Target, a bacterial virulence factor domain-containing protein: MAKLISIYWRDIPSQVIAKKGRTSAKVQLSERFQVAIDKAAMRAGKQGSAEYLDDWRRSYSDCGDNLDKAASEAAEKYELEYSDDRLTLLAKAKGLDPEKENHPEIEKSNGD

Starting antibody Fv: VH: EVQLVESGGGLVQPGGSLRLSCAASGFTFSDYAISWVRQAPGKGLEWVSVIDDDGDSIYADSVKGRFTISRHNSKNTLYLQMNSLRAEDTAVYYCARTTLFHSVWGQGTTVTVSS VL: DIVMTQSPSFLSASVGDRVTITCRASQGSFFNLAWYQQKPGKAPKLLIYAADSLESGVPSRFSGSGSGTEFTLTISSLQPEDFATYYCQQMLSAYMWTFGQGTKLEIK

This is the structural model for those sequences.
């Protein structure tokens, strides 16, 4: 029932949201993720807002009912999984991880 | 502490030139894109230009061809060379370090283009 | 191009009032909207980033909300130091930023 939502620009995560019904807990990842996304987008040569905005995506999974704990634990996992070196490589590759050829199922932004 | 300090503003006649500087400290300057943003008297904020960590730059249409942004990473300094200045370029000029969601701004330097 | 439209452009209010400022974007994004406060002769000060995240050192009476194309800044109980001009800002792409036209908040 509770869902964990990971927000990515291409293959770089930016934040995690644990949500159940109308309640949610949100954790922003550290600044190094924001810097990596900015560098990746600049290197990708994105022009106009539509092209940049099209690369934002959500990834969904199930989580426990303790939303704060679920969001915090997921954020901590991302902090460990994405080293500074990995983020540098992702930024140089324009946000595309060559090892993620088979991405998890990606849904459109909710609310439609 | 992240700090940005602009300098080089002043009074200049239309058609003239001026170079602004922005001295950066408290962060690894070479890792960041840095922007110029201006504010005409009594008006809102207008983005002017950005230069990324690789030296690639983009300009607002209003300054394209007249302004050149540059950086000298070993001096931790950002520059804005302004040529063919017009009255509408009169503004306070800020440099800003931004990431996707966060920003740090300098205090600004004033450019007045007047006869 | 993304156009950011703030409303109202001018707001008169009293200390203790709850005020709300709206920013509408011509195209939506997930959460790359920021709110700034600017006092005369000063650089803009970041209040809210990522639509609803409070910047360190900013009083909790400030809050942000919204998604898609419509965002709000709320001040729950206006203080004397809150009289200023407020701007919303969205990064148009990795290359440029778009600012709203501003909302001047004055004492009644």
């Amino acid at each position: 029932m509770a869902k964990l939502i990971s927000i990515y620009w291409r293959d770089i995560p930016s934040q995690v949201i644990a949500k159940k019904g109308r309640t949610s807990a949100k954790v922003q990842l550290s600044e190094r993720f924001q810097v990596a996304i900015d560098k990746a987008a600049m290197r990708a040569g994105k022009q106009g807002s539509a092209e940049y905005l099209d690369d934002w995506r959500r990834s969904y999974s199930d989580c426990g009912d303790n939303l704060d704990k679920a969001a915090s634990e997921a954020a901590e996992k991302y902090e460990l999984e994405y080293s500074d070196d990995r983020l540098t490589l992702l930024a140089k590759a324009k946000g595309l991880d060559p090892e993620k050829e088979n991405h998890p199922e990606i849904e459109k932004s909710n609310g439609d | 502490e992240v700090q940005l300090v602009e300098s080089g503003g002043g009074l200049v006649q239309p058609g003239g030139s001026l170079r602004l500087s922005c001295a950066a400290s408290g962060f690894t300057f070479s890792d960041y894109a840095i922007s110029w943003v201006r504010q005409a008297p009594g008006k809102g904020l207008e983005w002017v230009s950005v230069i990324d960590d690789d030296g690639d730059s983009i300009y607002a249409d209003s300054v394209k061809g007249r302004f050149t942004i540059s950086r000298h990473n070993s001096k931790n300094t950002l520059y804005l060379q302004m040529n063919s200045l017009r009255a509408e370029d009169t503004a306070v000029y800020y440099c800003a370090r931004t990431t996707l969601f966060h920003s740090v701004w300098g205090q600004g330097t004033t450019v007045t283009v007047s006869s | 191009d993304i156009v950011m439209t703030q409303s109202p452009s001018f707001l008169s209010a009293s200390v203790g009032d709850r005020v709300t400022i709206t920013c509408r974007a011509s195209q939506g994004s997930f959460f790359n909207l920021a709110w700034y406060q600017q006092k005369p002769g000063k650089a803009p000060k970041l209040l809210i980033y990522a639509a609803d995240s409070l910047e360190s050192g900013v009083p909790s009476r400030f809050s942000g909300s919204g998604s898609g194309t419509e965002f709000t800044l709320t001040i729950s109980s206006l203080q004397p130091e809150d009289f200023a001009t407020y701007y919303c800002q969205q990064m148009l792409s990795a290359y440029m930023w778009t600012f709203g036209q501003g909302t001047k908040l004055e004492i009644k």

The site is mostly helical, with nonpolar side chains (V35, I37, M42, Y52, W56) among acidic and basic ones (E31, D38, K39, R43, K46). In the starting design, CDR-H1 and CDR-H2 face V35 through R43, CDR-H3 reaches Q34, I37 and W56, and VL lies near S49 and W56.

All structures and outcomes here come from computational prediction, not measurement. Numbering is sequential along each chain. Binder residues carry VH or VL, and unlabelled residues belong to the target. The baseline is the best design so far.

## Round 1: VH D53K and VH T98S

This pair is predicted to impair binding. In the baseline, VH D53 rests against K39 and forms a salt bridge with R43, while VH T98 grazes D38. The variant cannot be placed reliably. A lysine facing two basic residues is the likely problem, though the replacements are not separated.

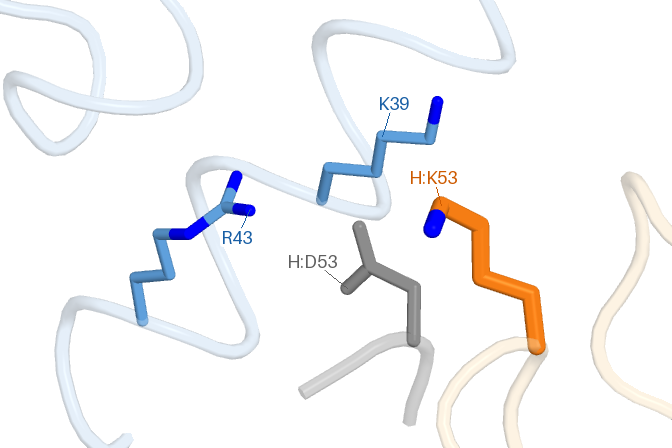
VH D53K beside K39 and R43, with the old side chain gray, the new one orange and target residues blue. In every panel, a dashed line is a polar contact in that particular model; a bond that most other predictions lack is treated as absent in the text.

## Round 2: VL Y95F

VL Y95F is predicted to improve binding and becomes the baseline. Removing the hydroxyl costs a hydrogen bond to the K46 backbone, leaving a ring in light contact with M42, K46 and Y52. The pose shifts: VH T99 leaves Q34, but VH D31 gains a salt bridge with K39, VH D52 gains one with K46, and VH D56 settles against K46. The benefit may come from this repositioning, which pairs opposite charges.

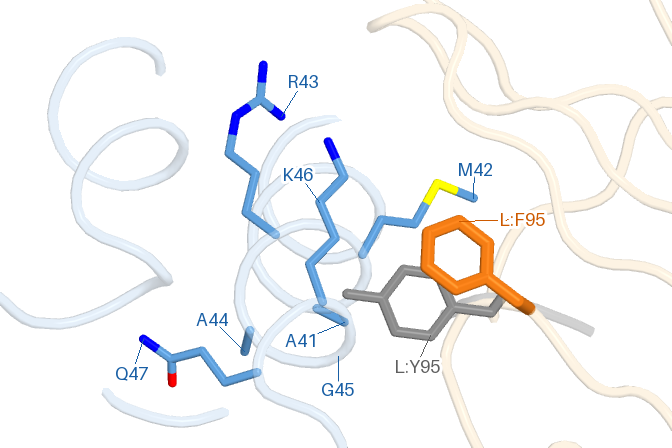
VL Y95F beside the target stretch from A41 to Q47.

## Round 3: VL N32Y and VL L92I

Together these give a better predicted binder, and both are kept. VL N32 brushes L53, whereas the tyrosine has no persistent contact. VL I92 lightly meets L53, as the leucine does, and also A50. With another shift, VH F101 trades S14 for D38 and VL F31 leaves I7. The slight local contacts do not explain the gain.

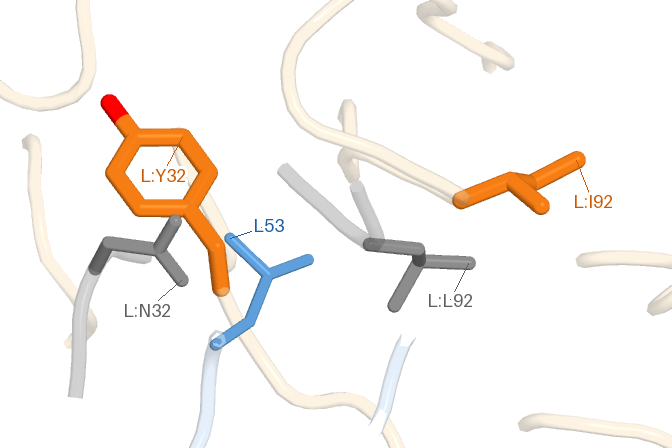
VL L92I and VL N32Y near L53.

## Round 4: VH L100E

Glutamate here is predicted to diminish binding sharply. The baseline leucine hydrogen-bonds to D38 through its backbone, and the variant has no dependable pose. Glutamate could make the same backbone bond, so the side chain probably matters. In the starting design it lies against I37, Y52 and W56, a greasy patch ill suited to a polar group.

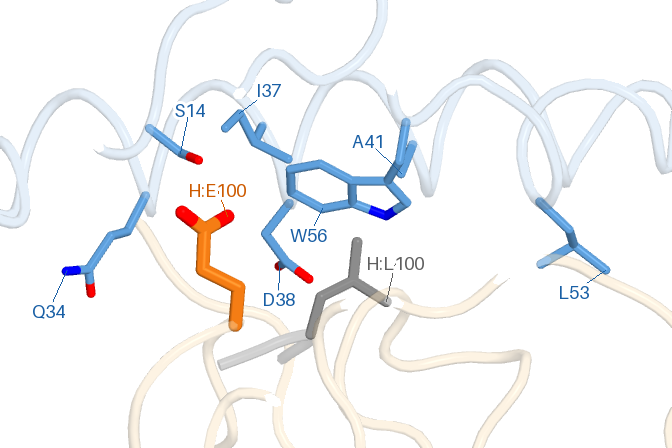
VH L100E among I37, D38, A41, L53 and W56.

## Round 5: VH L100K

Lysine makes a much poorer predicted binder. No convincing arrangement replaces the one in which VH L100 bonds to D38. Since both charges fare badly, repulsion from D38 cannot be the whole explanation, and lost nonpolar character fits better.

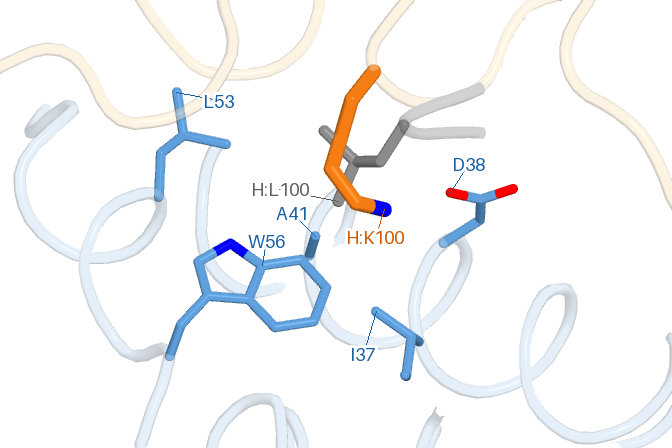
VH L100K overlaid on the earlier pose, near I37, D38 and W56.

## Round 6: VH I58Y and VH L100K

The combination is predicted to impair binding severely. VH I58 has no lasting target contact in the baseline, and the variant's placement is too uncertain to read. VH L100K does comparable harm alone, so little is learned about the tyrosine.

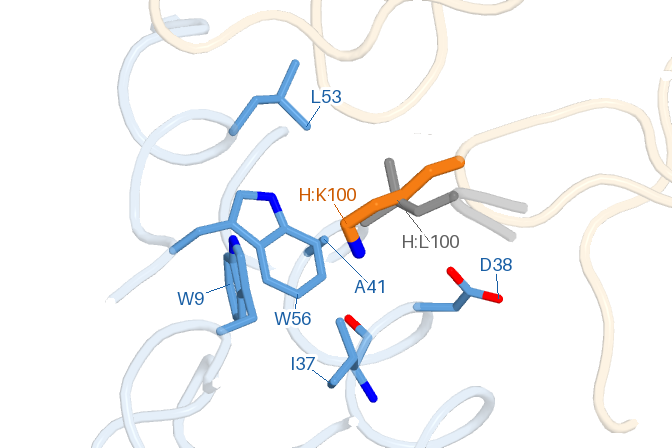
VH L100K overlaid on the earlier pose, with W9, I37, D38 and W56.

## Round 7: VL I92F

Phenylalanine at this position is predicted to diminish binding. The isoleucine skims A50 and L53, and the ring only skims Y52 and L53. Extra bulk buys no firm packing, which suggests that an aliphatic side chain fits this spot better.

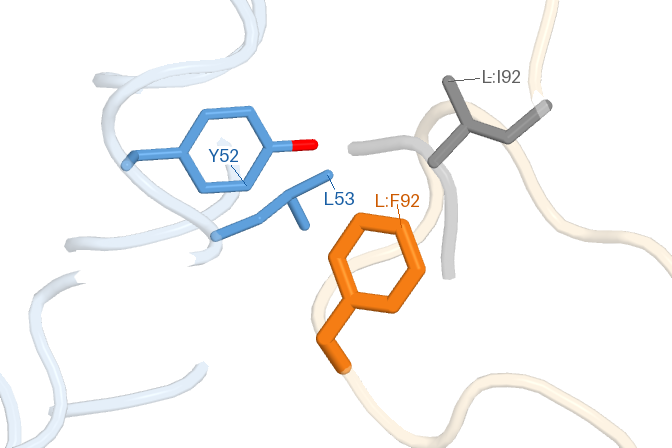
VL I92F near Y52 and L53, with the old binder overlaid on the new pose.

## Round 8: VH T99H and VL A94Y

The result is a far poorer predicted binder. VH T99 hydrogen-bonds to D38, while the histidine bonds to E31. VL A94 sits against M42 and Y52, with a backbone hydrogen bond to Y52; the tyrosine keeps M42 but moves that bond to D38. The Fv adopts a different pose, perhaps because one or both rings are too large for the baseline arrangement.

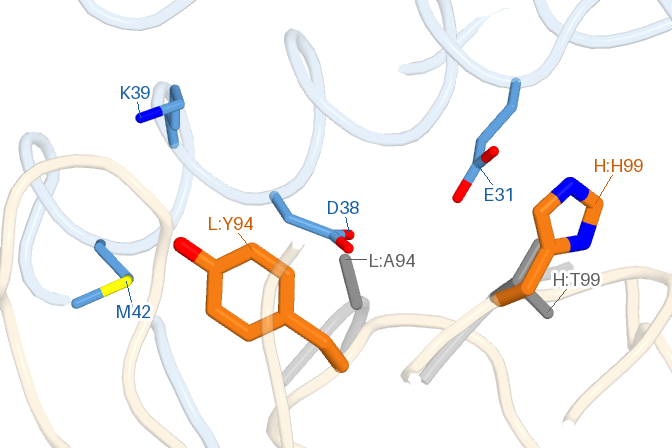
VL A94Y and VH T99H with E31, D38, K39 and M42, the old binder overlaid on the new pose.

## Round 9: VH D53Y and VH F101N

These replacements are predicted to impair binding greatly. VH Y53 stays against K39 and hydrogen-bonds to D38, but loses the R43 salt bridge. VH F101 spans Q34, I37, D38 and W56, whereas asparagine keeps only Q34 and bonds to Q28. As the pose shifts, VH D31 also loses its packing on V35 and K39. The new hydrogen bonds seem poor compensation for a charge pair and broad aromatic contact.

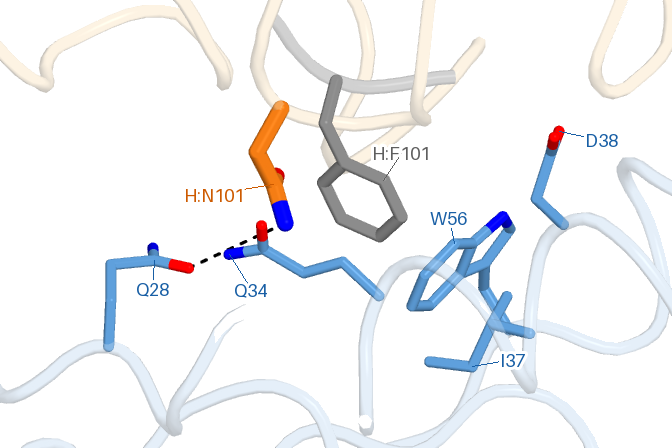
VH F101N with Q28, Q34, I37, D38 and W56.

## Round 10: VH A33S and VL S53I

This variant is a much poorer predicted binder. VH A33 nestles against M42, but serine bonds to D38 instead. VL S53 has no regular partner, and isoleucine just reaches Q15. The shifted pose separates VH D31 from V35 and VH F101 from D38. A hydroxyl may disturb the nonpolar fit at M42, although either replacement could be responsible.

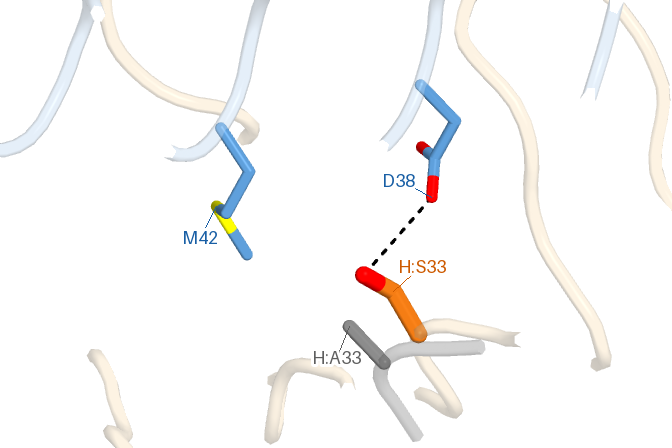
VH A33S beside D38 and M42.

## Round 11: VH F101L and VL F31D

The two are predicted to diminish binding substantially. VH L101 retains Q34 but gives up I37, D38 and W56. VL F31 lies against L53 and D54, while the aspartate makes no sustained contact. In the shifted pose, a salt bridge from VH R97 to E31 and packing of VL Y32 on W56 apparently cannot offset losing the rings.

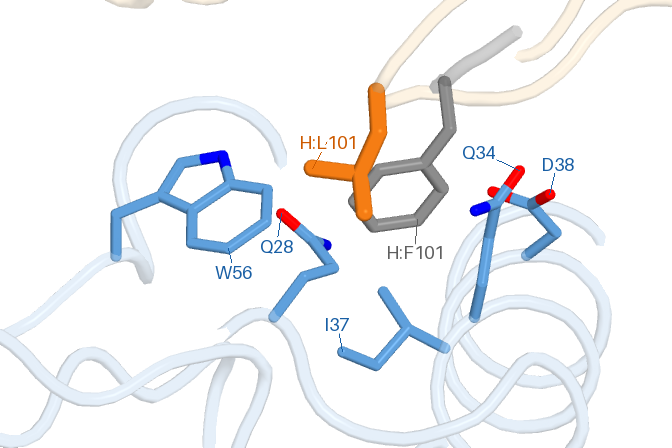
VH F101L with Q28, Q34, I37, D38 and W56.

## Round 12: VH F101Q and VL A94K

A far poorer predicted binder results, and its pose is unresolved. In the baseline, VH F101 covers I37 and W56, and VL A94 fits against M42 and Y52. Both replacements bring flexible polar side chains to largely nonpolar surfaces, so either could account for the loss.

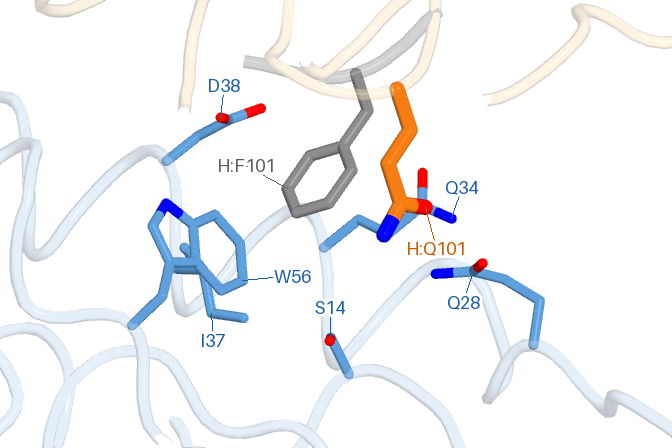
VH F101Q overlaid on the earlier pose, near Q34, I37, D38 and W56.

## Round 13: VH L100N

Asparagine is predicted to impair binding heavily. The leucine's backbone bond to D38 again gives way to an uncertain placement. Asparagine is neutral and close to leucine in size, so polarity is the likeliest common cause of the losses at this position.

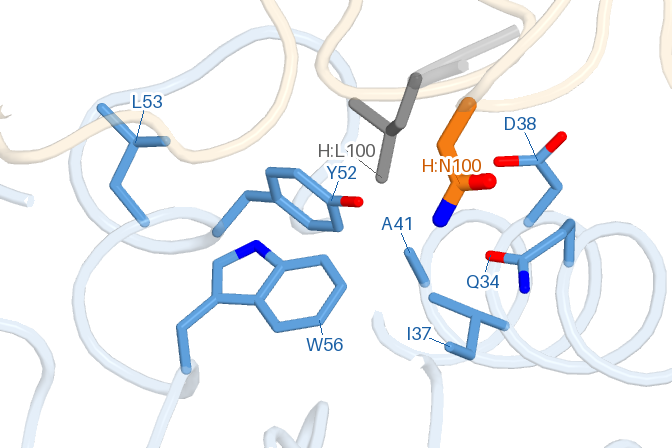
VH L100N among I37, D38, Y52, L53 and W56.

## Round 14: VH I58Y and VL F31D

This pairing is predicted to boost binding and becomes the baseline. VH Y58 just reaches K46, where isoleucine has no steady contact. VL D31 gives up the ring's packing on L53 and D54 and only grazes D54. Meanwhile VL F30 gains A50 and VL Y32 gains L53, so the smaller residue may let its neighbours settle. Neither replacement is isolated, but tolerance of VL F31D here points to VH F101L as the likelier liability in round 11.

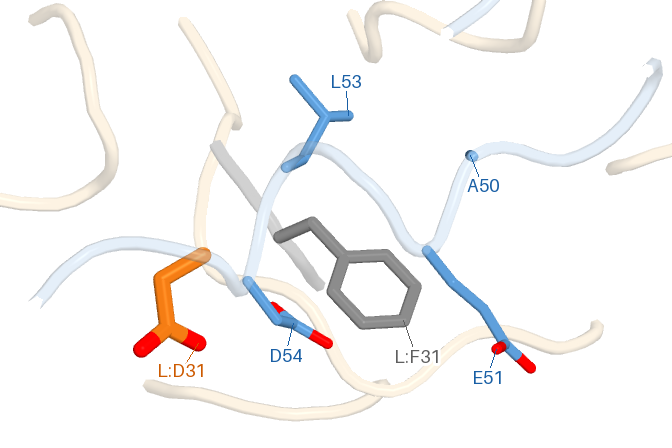
VL F31D beside A50, E51, L53 and D54.

## Round 15: VH F101L and VL S29I

The variant is a poorer predicted binder. VH L101 touches Q28 and Q34, again losing I37, D38 and W56. VL S29 brushes D54, while the isoleucine forms a main-chain hydrogen bond with G111. The pose shifts, and VH Y58 bonds to the M42 backbone, but VH D31 loses V35 and its K39 salt bridge. Leucine may lack the ring's reach, though VL S29I could contribute.

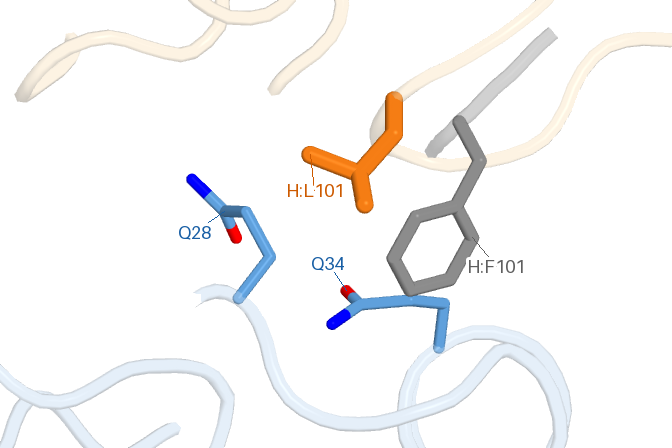
VH F101L near Q28 and Q34, with the old binder overlaid on the new pose.

## Round 16: VH D31F and VH D56Q

These replacements are predicted to diminish binding steeply. In the baseline, VH D31 lies against V35 and pairs with K39, and VH D56 pairs with K46. The variant has no trustworthy pose. Removing both negative charges from opposite these lysines is a plausible cause.

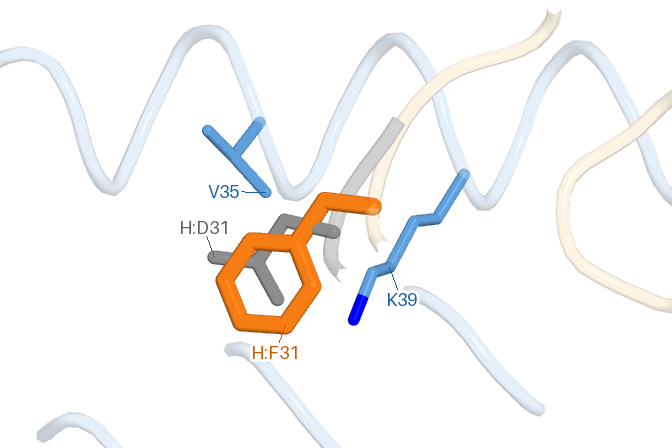
VH D31F beside V35 and K39.

## The resulting design

The best design is that of round 14, carrying VH I58Y with VL F31D, N32Y, L92I and Y95F. It is a far better predicted binder than the start, with moderate confidence in the modelled interface.

Final sequences: VH: EVQLVESGGGLVQPGGSLRLSCAASGFTFSDYAISWVRQAPGKGLEWVSVIDDDGDSYYADSVKGRFTISRHNSKNTLYLQMNSLRAEDTAVYYCARTTLFHSVWGQGTTVTVSS VL: DIVMTQSPSFLSASVGDRVTITCRASQGSFDYLAWYQQKPGKAPKLLIYAADSLESGVPSRFSGSGSGTEFTLTISSLQPEDFATYYCQQMISAFMWTFGQGTKLEIK

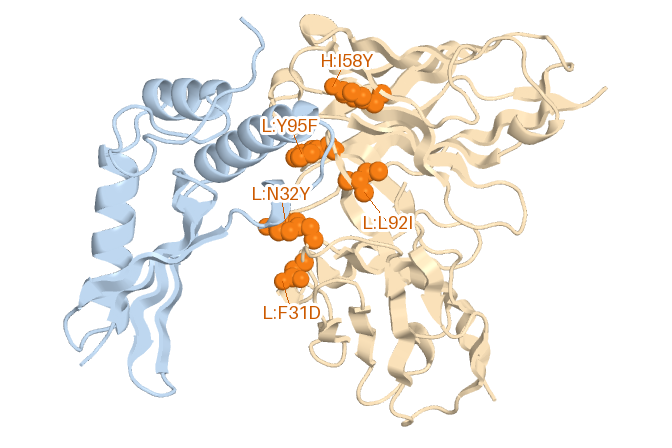
The whole final complex, with the target pale blue, the binder pale orange and side chains that differ from the start as orange spheres.

## What the target wants

The predictions favor acidic side chains opposite K39, R43 and K46, supplied by VH D31, D52, D53, D54 and D56. They favor leucine at VH 100, whose backbone bonds to D38, and phenylalanine at VH 101 to span Q34, I37, D38 and W56. In VL, they favor phenylalanine over tyrosine at 95, against D38, A41 and M42, and isoleucine over phenylalanine at 92. VL F30 and VL Y32 provide aromatic cover for L53.

The clearest thing to avoid is a polar or charged side chain at VH 100. On evidence from paired replacements only, the predictions also discourage removing the acids at VH 31, 53 and 56, losing the ring at VH 101, and enlarging VH A33, VH T99 or VL A94.